# An antibody Fv against Portibacter 30S ribosomal protein S30

Target sequence, possibly a single domain: MKIIIESPFTIDEASDQQIREKLHSLEEFKMNITQVFLYFKIDDGEANKVANCEIEIHLPGPVIFASDANKDFMKSFHSAFTKAKRQFLKRKEVLKSN

Starting Fv: VH: DVQLQESGPGLVKPSQSLSLTCSVTGYSLNDRGIWNWIRQFPGNKLEWMGYILRFGGTHYNPSLKNRVSITRDTSKNQFFLKLNSVTAEDTARYYCTRDRRAIDYWGQGTLVTVSA VL: DIVMTQSQKFMSTSVGDRVSITCKASQNINGAVAWYQQKPGQSPKLLIYSASSRQTGVPDRFTGSGSGTDFTLTINNMKSEDLADYFCQQYNGDYDTFGAGTKLELK

The two are predicted to dock like this:
């Protein structure tokens, strides 16, 4: 599957590798993922900057979308990924029971 | 409604640069999407040239890597193609496109002829 | 590069027929296939994405199928407005590539 990462800040090599490994782990479920988009943006809150992470998973049927925010961009990714994976697995269960 | 319109010179001399503008209405370049340049040669063969993303990240066809650049002006909601050192083999109809799941919007295309 | 092969350059057909256009990828592309219709003097139009998902506004007589390396666009109950060039495209690799196209003509 093709992974596209877009970020307004530089992502270090180790973090990039962890992100890609985590996203590739979804391939084991054989859901025909065509593309995954990962978007980071910086939201300036009144108190602190946060990194928002948005994940789009493209596969047959509707796109799976999830997002979350944290001061730590890797924590925002892991949280968004957990939300996306939950939706992804729920769709797999619906297809299996049909 | 999303609309894409290509503009630029229709005739370019060999060894010069081809420069095109894509004007986008009905959708912001800052929203999700991939903004491509695609060309169609005489004989109808289609070639993907490259894209630019909403934060300015670019990716190019390796056959064109050293000759092609894609840039944007988000204040005008436009993105641009520059192709250097053109030859007659670069004569084609050039399209700008939006890609969300696949290429769902195409401009009308502009013919560029490379001739002495 | 992932090569997309449309072995049928031309196909003769009649109104009302069922037509199948094939596209073969040089490697597994995980269903990342789109099909485009191009009528003379017009820009390509998206018909099918993700191998089998129909784009909004595309008639249900157009269906996409296939997996792995072998993909098919089928037109059921062929109509005269369906006479066009048809292109497959893969978007699984680092660089998008298109098939050479298949032209539908009347018998």
């Amino acid at each position: 599957m093709k992974i596209i990462i877009e970020s307004p800040f530089t992502i270090d090599e180790a973090s990039d590798q962890q992100i890609r490994e985590k996203l590739h782990s979804l391939e084991e479920f054989k859901m025909n993922i065509t593309q995954v988009f990962l978007y980071f943006k910086i939201d300036d809150g009144e108190a602190n900057k946060v990194a928002n992470c948005e994940i789009e998973i493209h596969l047959p049927g509707p796109v799976i979308f999830a997002s979350d925010a944290n001061k730590d961009f890797m924590k925002s990714f892991h949280s968004a990924f957990t939300k996306a994976k939950r939706q992804f697995l729920k769709r797999k269960e619906v297809l299996k029971s049909n | 409604d999303v609309q894409l319109q290509e503009s630029g010179p229709g005739l370019v001399k060999p060894s010069q640069s081809l420069s095109l503008t894509c004007s986008v209405t009905g959708y912001s370049l800052n929203d999700r999407g991939i903004w491509n340049w695609i060309r169609q040669f005489p004989g109808n063969k289609l070639e993907w040239m490259g894209y630019i993303l909403r934060f300015g990240g670019t990716h190019y066809n390796p056959s064109l890597k050293n000759r092609v650049s894609i840039t944007r002006d988000t204040s005008k909601n436009q993105f641009f193609l520059k192709l250097n050192s053109v030859t007659a083999e670069d004569t084609a109809r050039y399209y700008c496109t939006r890609d969300r799941r696949a290429i769902d919007y195409w401009g009308q295309g502009t013919l560029v002829t490379v001739s002495a | 590069d992932i090569v997309m092969t449309q072995s049928q350059k031309f196909m003769s057909t009649s109104v009302g027929d069922r037509v199948s256009i094939t596209c073969k990828a040089s490697q597994n592309i995980n269903g990342a296939v789109a099909w485009y219709q191009q009528k003379p003097g017009q820009s390509p139009k998206l018909l099918i994405y993700s191998a089998s998902s129909r784009q909004t506004g595309v008639p249900d007589r157009f269906t996409g199928s296939g997996s792995g390396t072998d993909f098919t666009l089928t037109i059921n109950n062929m109509k005269s407005e369906d006479l066009a060039d048809y292109f497959c495209q893969q978007y699984n690799g680092d660089y998008d590539t298109f098939g050479a196209g298949t032209k539908l003509e009347l018998k």

The site spans strands bearing aromatic F37 and Y39 and acidic E6, E54 and E56, along with neighboring loops. Antibody residues are marked HC (heavy chain) or LC (light chain) and numbered sequentially along each chain; unmarked residues are the target's. All structures and binding outcomes here are computed predictions, never assay measurements. Each trial modifies the parent, the best design so far.

## Around the N-terminal strand

Problem 1. HC F55, in CDR-H2, packs against E6, S7 and P8, and its backbone hydrogen-bonds to E6. LC G31, in CDR-L1, grazes T34. Do HC F55→K and LC G31→Q together weaken predicted binding?

Solution. Yes, greatly. No reliable pose emerges. Lysine may replace the ring's packing poorly, but either substitution could be responsible.

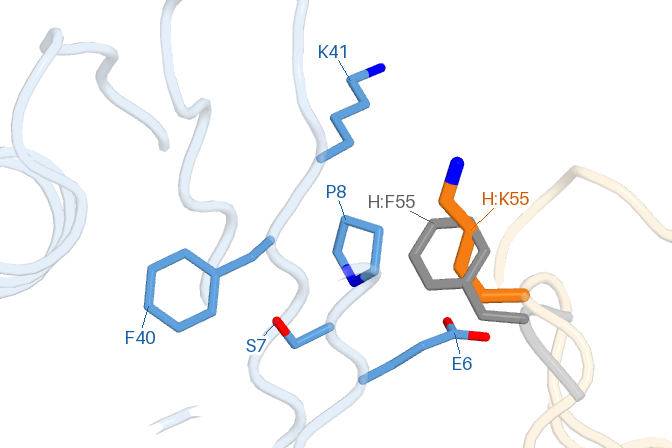
HC F55→K near E6, S7 and P8, with the old side chain gray, the new one orange and target residues blue. Each close-up shows one of several predicted models, with close polar atoms joined by dashes; the text counts only contacts that most of the models share.

Problem 2. HC I34, in CDR-H1, rests against F37, while LC D94, in CDR-L3, brushes K2. Report the expected outcome of HC I34→W with LC D94→S.

Solution. Binding is likely far poorer than the parent's, and the pose is uncertain. Tryptophan may be too large beside F37, though the charge lost near K2 could also matter.

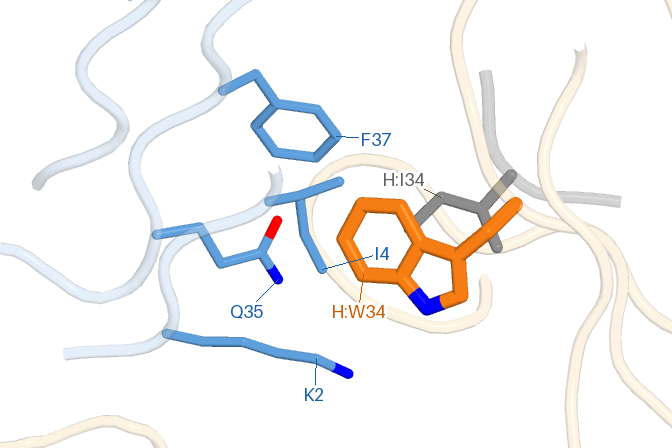
HC I34→W with K2, I4, Q35 and F37.

Problem 3. LC N92, in CDR-L3, lightly touches M1, K2 and T34. What is LC N92→V likely to do to binding?

Solution. Likely diminish it, leaving no dependable pose. Such faint contacts do not explain the loss; branched valine may disturb the loop's shape.

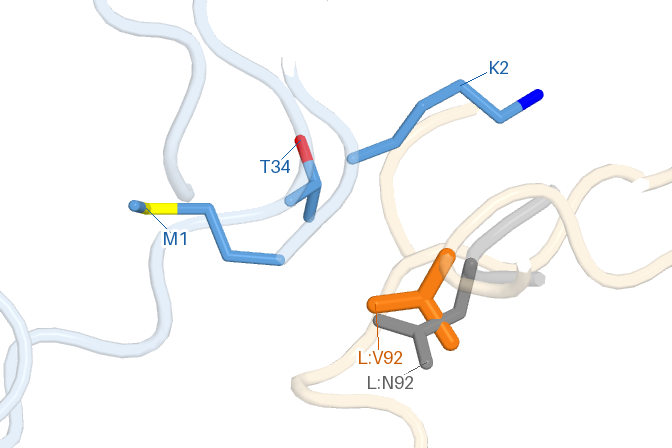
LC N92→V with M1, K2 and T34.

Problem 4. LC D96, in CDR-L3, forms a salt bridge with K2. Is LC D96→Y expected to bind more or less tightly than the parent?

Solution. About equally, so the parent stays. Tyrosine only skims K2 and Q35, while LC S50 gains packing against P60. The salt bridge appears dispensable.

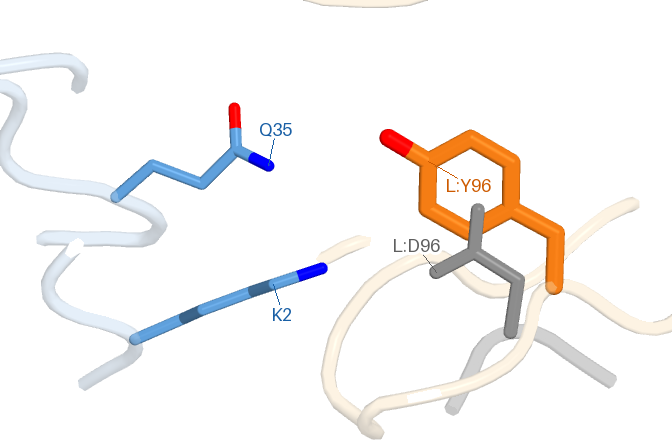
LC D96→Y with K2 and Q35.

## The acidic patch and its surroundings

Problem 5. HC F55 lies against E6, S7 and P8; HC R100, in CDR-H3, barely reaches F37, E56 and H58. Is HC F55→W with HC R100→L bad news for binding?

Solution. Yes, predicted binding suffers badly, with no trustworthy pose. A larger ring may crowd the P8 loop, or the lost positive charge near E56 may be to blame.

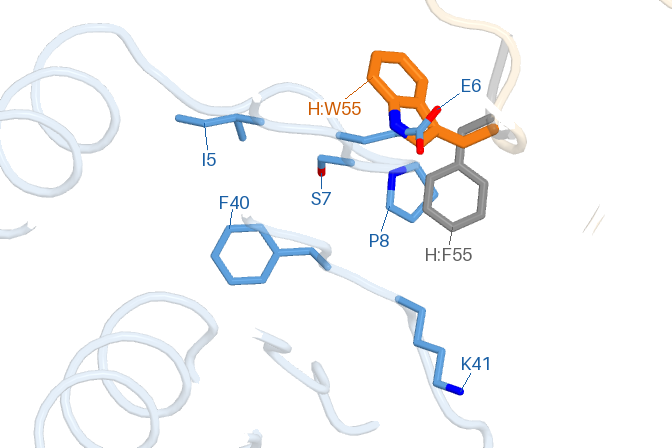
HC F55→W laid onto the parent's pose, near E6, S7, P8 and F40.

Problem 6. HC R32, in CDR-H1, packs against Y39, E56 and F65 and forms salt bridges with E54 and E56. HC R54, in CDR-H2, pairs with the charges of E6 and E54, packs against Y39 and has a backbone hydrogen bond to E6. Do HC R32→K and HC R54→I leave binding intact?

Solution. Yes, and they are predicted to improve it, making this the new parent. HC K32 keeps the salt bridges and the Y39 packing. HC I54 gives up its salt bridges but retains the backbone bond and packs against E6 and Y39. A compact hydrophobic side chain may suit that spot while lysine serves the acids, though neither substitution is tested alone.

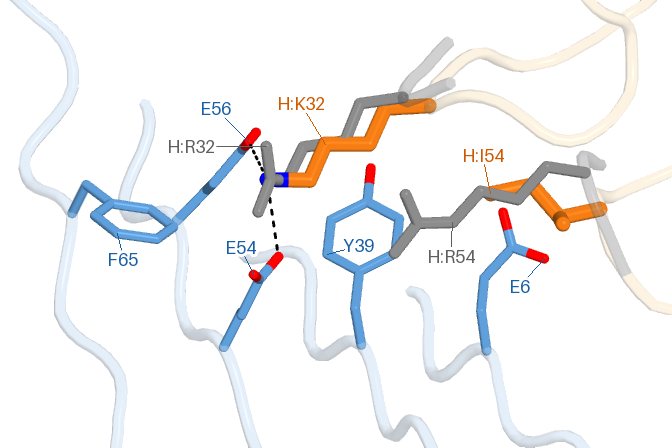
HC R32→K and HC R54→I with E6, Y39, E54, E56 and F65.

Problem 7. HC Y51, in CDR-H2, grazes I4; LC S50, in CDR-L2, grazes T34, L59 and P60. Do HC Y51→W and LC S50→R weaken predicted binding?

Solution. Yes. Tryptophan packs against K2 and I4, but arginine makes only glancing contacts around T34 and the P60 loop. A backbone hydrogen bond to K2 shifts from LC Y91 to LC N92, suggesting that the added bulk nudges the interface.

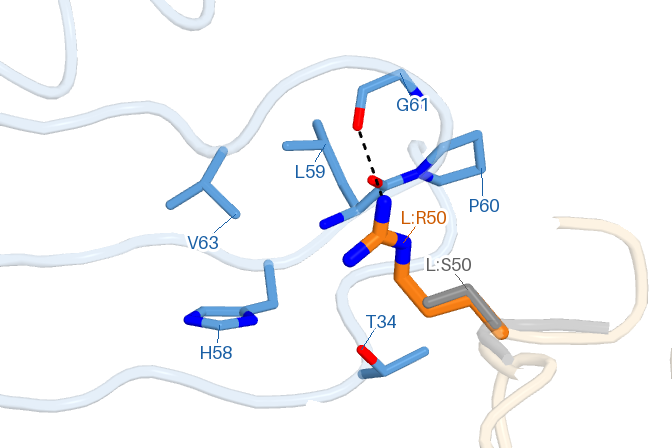
LC S50→R with T34, H58, L59, P60, G61 and V63.

Problem 8. In this parent, HC R100 forms a salt bridge with E56, and HC F55 still covers E6, S7 and P8. Report the expected outcome of HC F55→T with HC R100→L.

Solution. Binding is likely severely impaired, and no convincing pose is found. Threonine may be too small, but HC R100→L is shared with trial 5 and could account for both results.

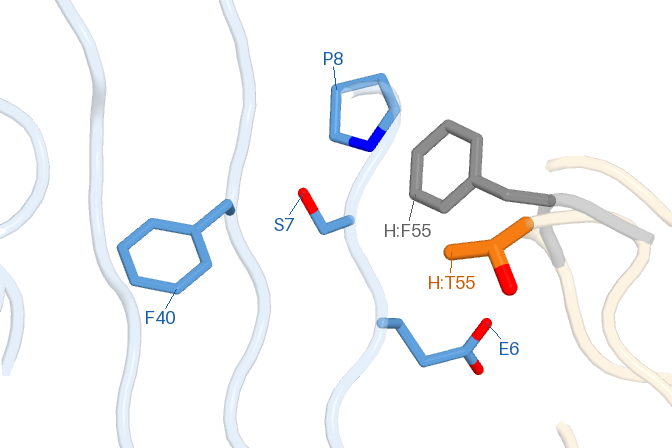
HC F55→T laid onto the parent's pose, near E6, S7, P8 and F40.

Problem 9. HC R100 pairs with E56. What is HC R100→Y alone likely to do?

Solution. Likely reduce binding. Tyrosine hydrogen-bonds to E56 and packs against H58, but these neutral contacts apparently cannot replace the charge pair.

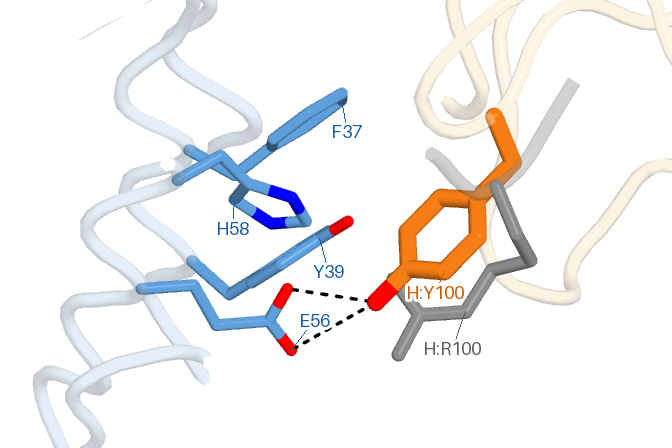
HC R100→Y with F37, Y39, E56 and H58.

Problem 10. HC F55 packs along E6, S7 and P8, and LC S50 brushes T34, L59 and P60. Should HC F55→L with LC S50→D bind more or less tightly?

Solution. The prediction is about level, and neither is carried forward. Leucine preserves the packing and makes a backbone hydrogen bond to E6; aspartate hydrogen-bonds to T34 and packs against it. HC position 55 seems not to require an aromatic ring.

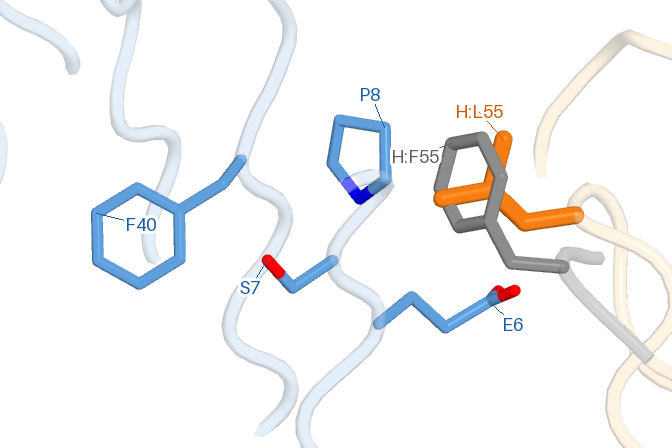
HC F55→L with E6, S7, P8 and F40.

Problem 11. HC I54 packs against E6 and Y39, with a backbone bond to E6; LC G93, in CDR-L3, just touches K2. Is HC I54→E with LC G93→E bad news for binding?

Solution. Yes, predicted binding falls sharply and the pose becomes unreliable. The new HC glutamate plausibly repels the target's E6 and E54, though losing the flexible LC glycine may contribute.

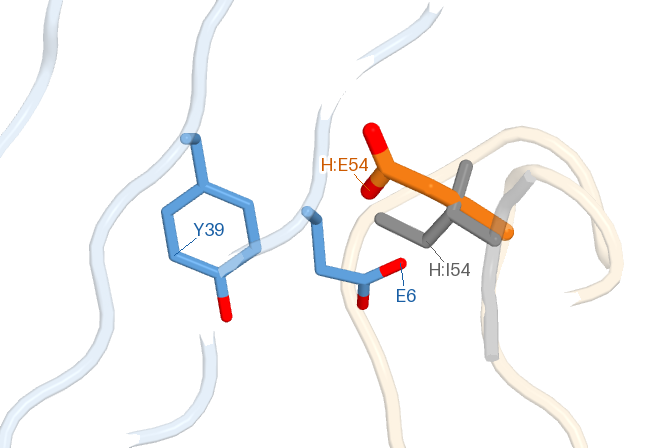
HC I54→E laid onto the parent's pose, beside E6 and Y39.

## The N32 and P60 loops and the adjoining strands

Problem 12. LC G31 grazes T34, and LC S52, in CDR-L2, has no steady target contact. Do LC G31→A and LC S52→T leave binding intact?

Solution. Yes, and the predicted improvement is large, so this becomes the parent. Alanine packs against N32 and P60, while threonine brushes P60. LC N30 now packs against N32 and hydrogen-bonds to the I33 backbone. The added methyl groups may fill gaps and steady the loops, but their separate shares are unknown.

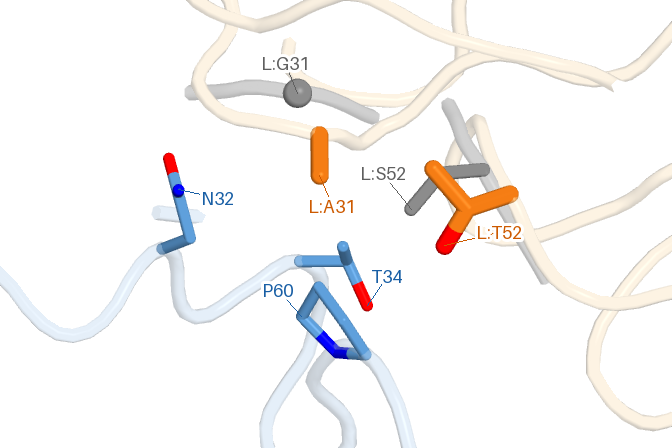
LC G31→A and LC S52→T with N32, T34 and P60.

Problem 13. HC G33, in CDR-H1, barely meets E6. Does HC G33→Y weaken predicted binding?

Solution. Yes. Tyrosine finds no steady target contact. LC N92 gains a backbone bond to K2, but HC R101 loses its hydrogen bonds to H58 and the L59 and G61 backbone. The ring may displace neighboring antibody loops.

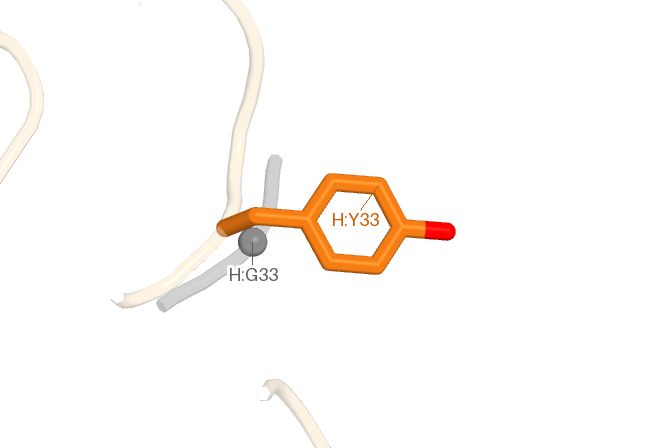
HC G33→Y, with no target residue close enough to be drawn.

Problem 14. HC R100 still forms its salt bridge with E56. Report the expected outcome of HC R100→Y in the current parent.

Solution. Binding is likely impaired. Tyrosine again hydrogen-bonds to E56 and packs against H58, and HC R101 loses its hydrogen bonds to H58, L59 and G61. The substitution seems to unsettle its neighbor as well as remove a charge.

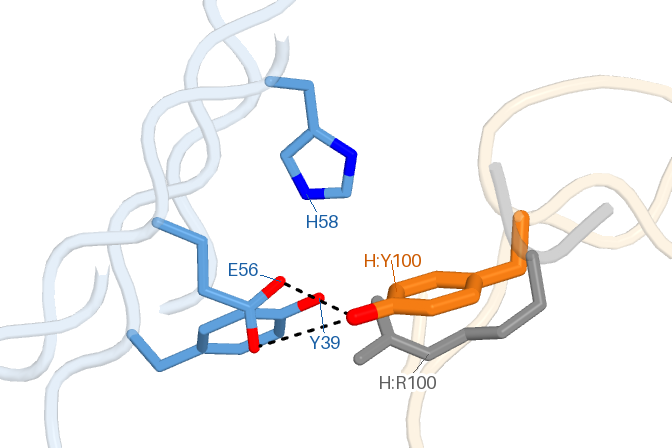
HC R100→Y with Y39, E56 and H58.

Problem 15. LC S53, in CDR-L2, lightly touches G61. What is LC S53→D likely to do?

Solution. Likely enhance binding, and it is carried forward. Aspartate packs against P60 and hydrogen-bonds to the G61 backbone, while LC S50 gains packing against P60. The carboxylate probably reaches a backbone NH that serine is too short to engage.

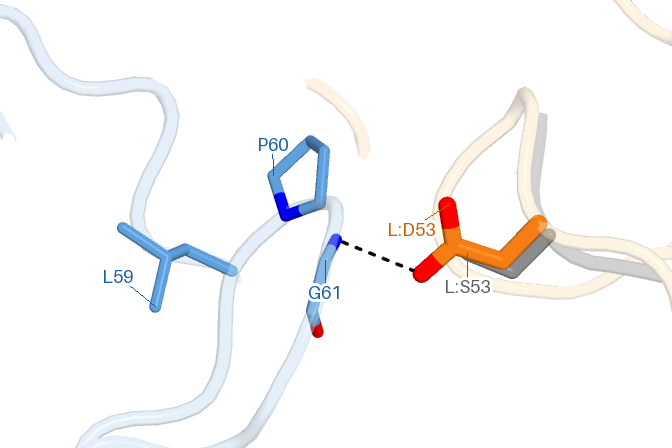
LC S53→D with L59, P60 and G61.

Problem 16. HC R101, in CDR-H3, packs against H58 and V63 and hydrogen-bonds to H58 and the L59 and G61 backbone. Should HC R101→E bind more or less tightly?

Solution. Less tightly, by prediction. Glutamate hydrogen-bonds to H58 and, through its backbone, to Q35, but the packing and the bonds to L59 and G61 vanish. LC G93 also loses a backbone bond to K2. Arginine can donate hydrogen bonds to backbone carbonyls and glutamate cannot, which probably matters here.

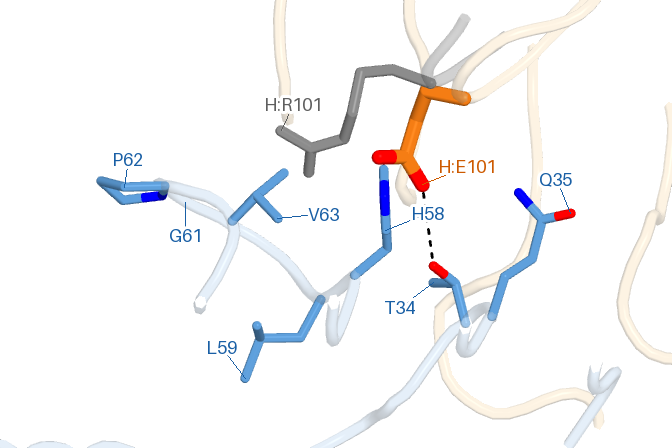
HC R101→E with Q35, H58, L59, G61 and V63.

Problem 17. HC R100 pairs with E56, and LC A32, in CDR-L1, packs against T34. Is HC R100→Y with LC A32→G bad news for binding?

Solution. Yes, predicted binding suffers. Tyrosine makes the same E56 and H58 contacts as before, and glycine only skims T34. HC K32 gains packing on E56 and HC Y51 on I4, while a backbone bond to K2 moves from LC G93 to LC N92. The lost salt bridge may suffice to explain the drop, so glycine's role is unclear.

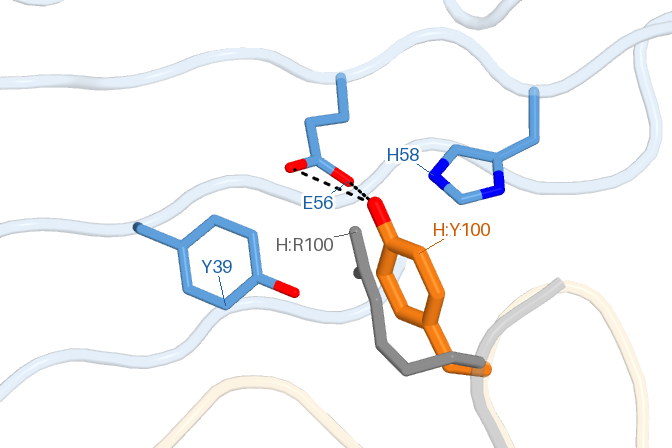
HC R100→Y beside Y39, E56 and H58.

## What the target asks of a binder

The best design comes from trial 15 and carries HC R32→K, HC R54→I, LC G31→A, LC S52→T and LC S53→D. Its modelled interface is confident, and it is predicted to bind far better than the starting Fv.

Final Fv: VH: DVQLQESGPGLVKPSQSLSLTCSVTGYSLNDKGIWNWIRQFPGNKLEWMGYILIFGGTHYNPSLKNRVSITRDTSKNQFFLKLNSVTAEDTARYYCTRDRRAIDYWGQGTLVTVSA VL: DIVMTQSQKFMSTSVGDRVSITCKASQNINAAVAWYQQKPGQSPKLLIYSATDRQTGVPDRFTGSGSGTDFTLTINNMKSEDLADYFCQQYNGDYDTFGAGTKLELK

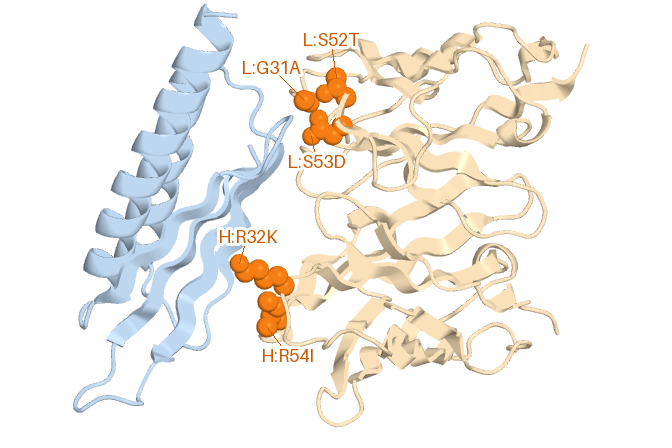
The whole final complex, with the target pale blue, the Fv pale orange and the side chains that differ from the start as orange spheres.

The predictions favor positive charges facing E54 and E56, supplied by HC K32 and HC R100, and a long hydrogen-bond donor, HC R101, beside H58 and the L59 and G61 backbone. They favor hydrophobic packing from HC I34 on F37, HC L53 on I4 and E6, HC I54 on E6 and Y39, and phenylalanine or leucine at HC 55 along the P8 loop.

On the light chain, they favor small side chains around N32, T34 and P60, as in LC A31 and LC A32, with LC N30 and LC D53 bonding to the target's backbone. LC Y91 and LC G93 hold K2 through backbone hydrogen bonds, while the LC D96 salt bridge appears optional.

The predictions argue against tyrosine at HC 33 or HC 100, glutamate at HC 101 and valine at LC 92. Leucine at HC 100, glutamate at HC 54 and extra bulk at HC 34, HC 51, HC 55 or LC 50 also look unfavorable, though each is tested only alongside another substitution.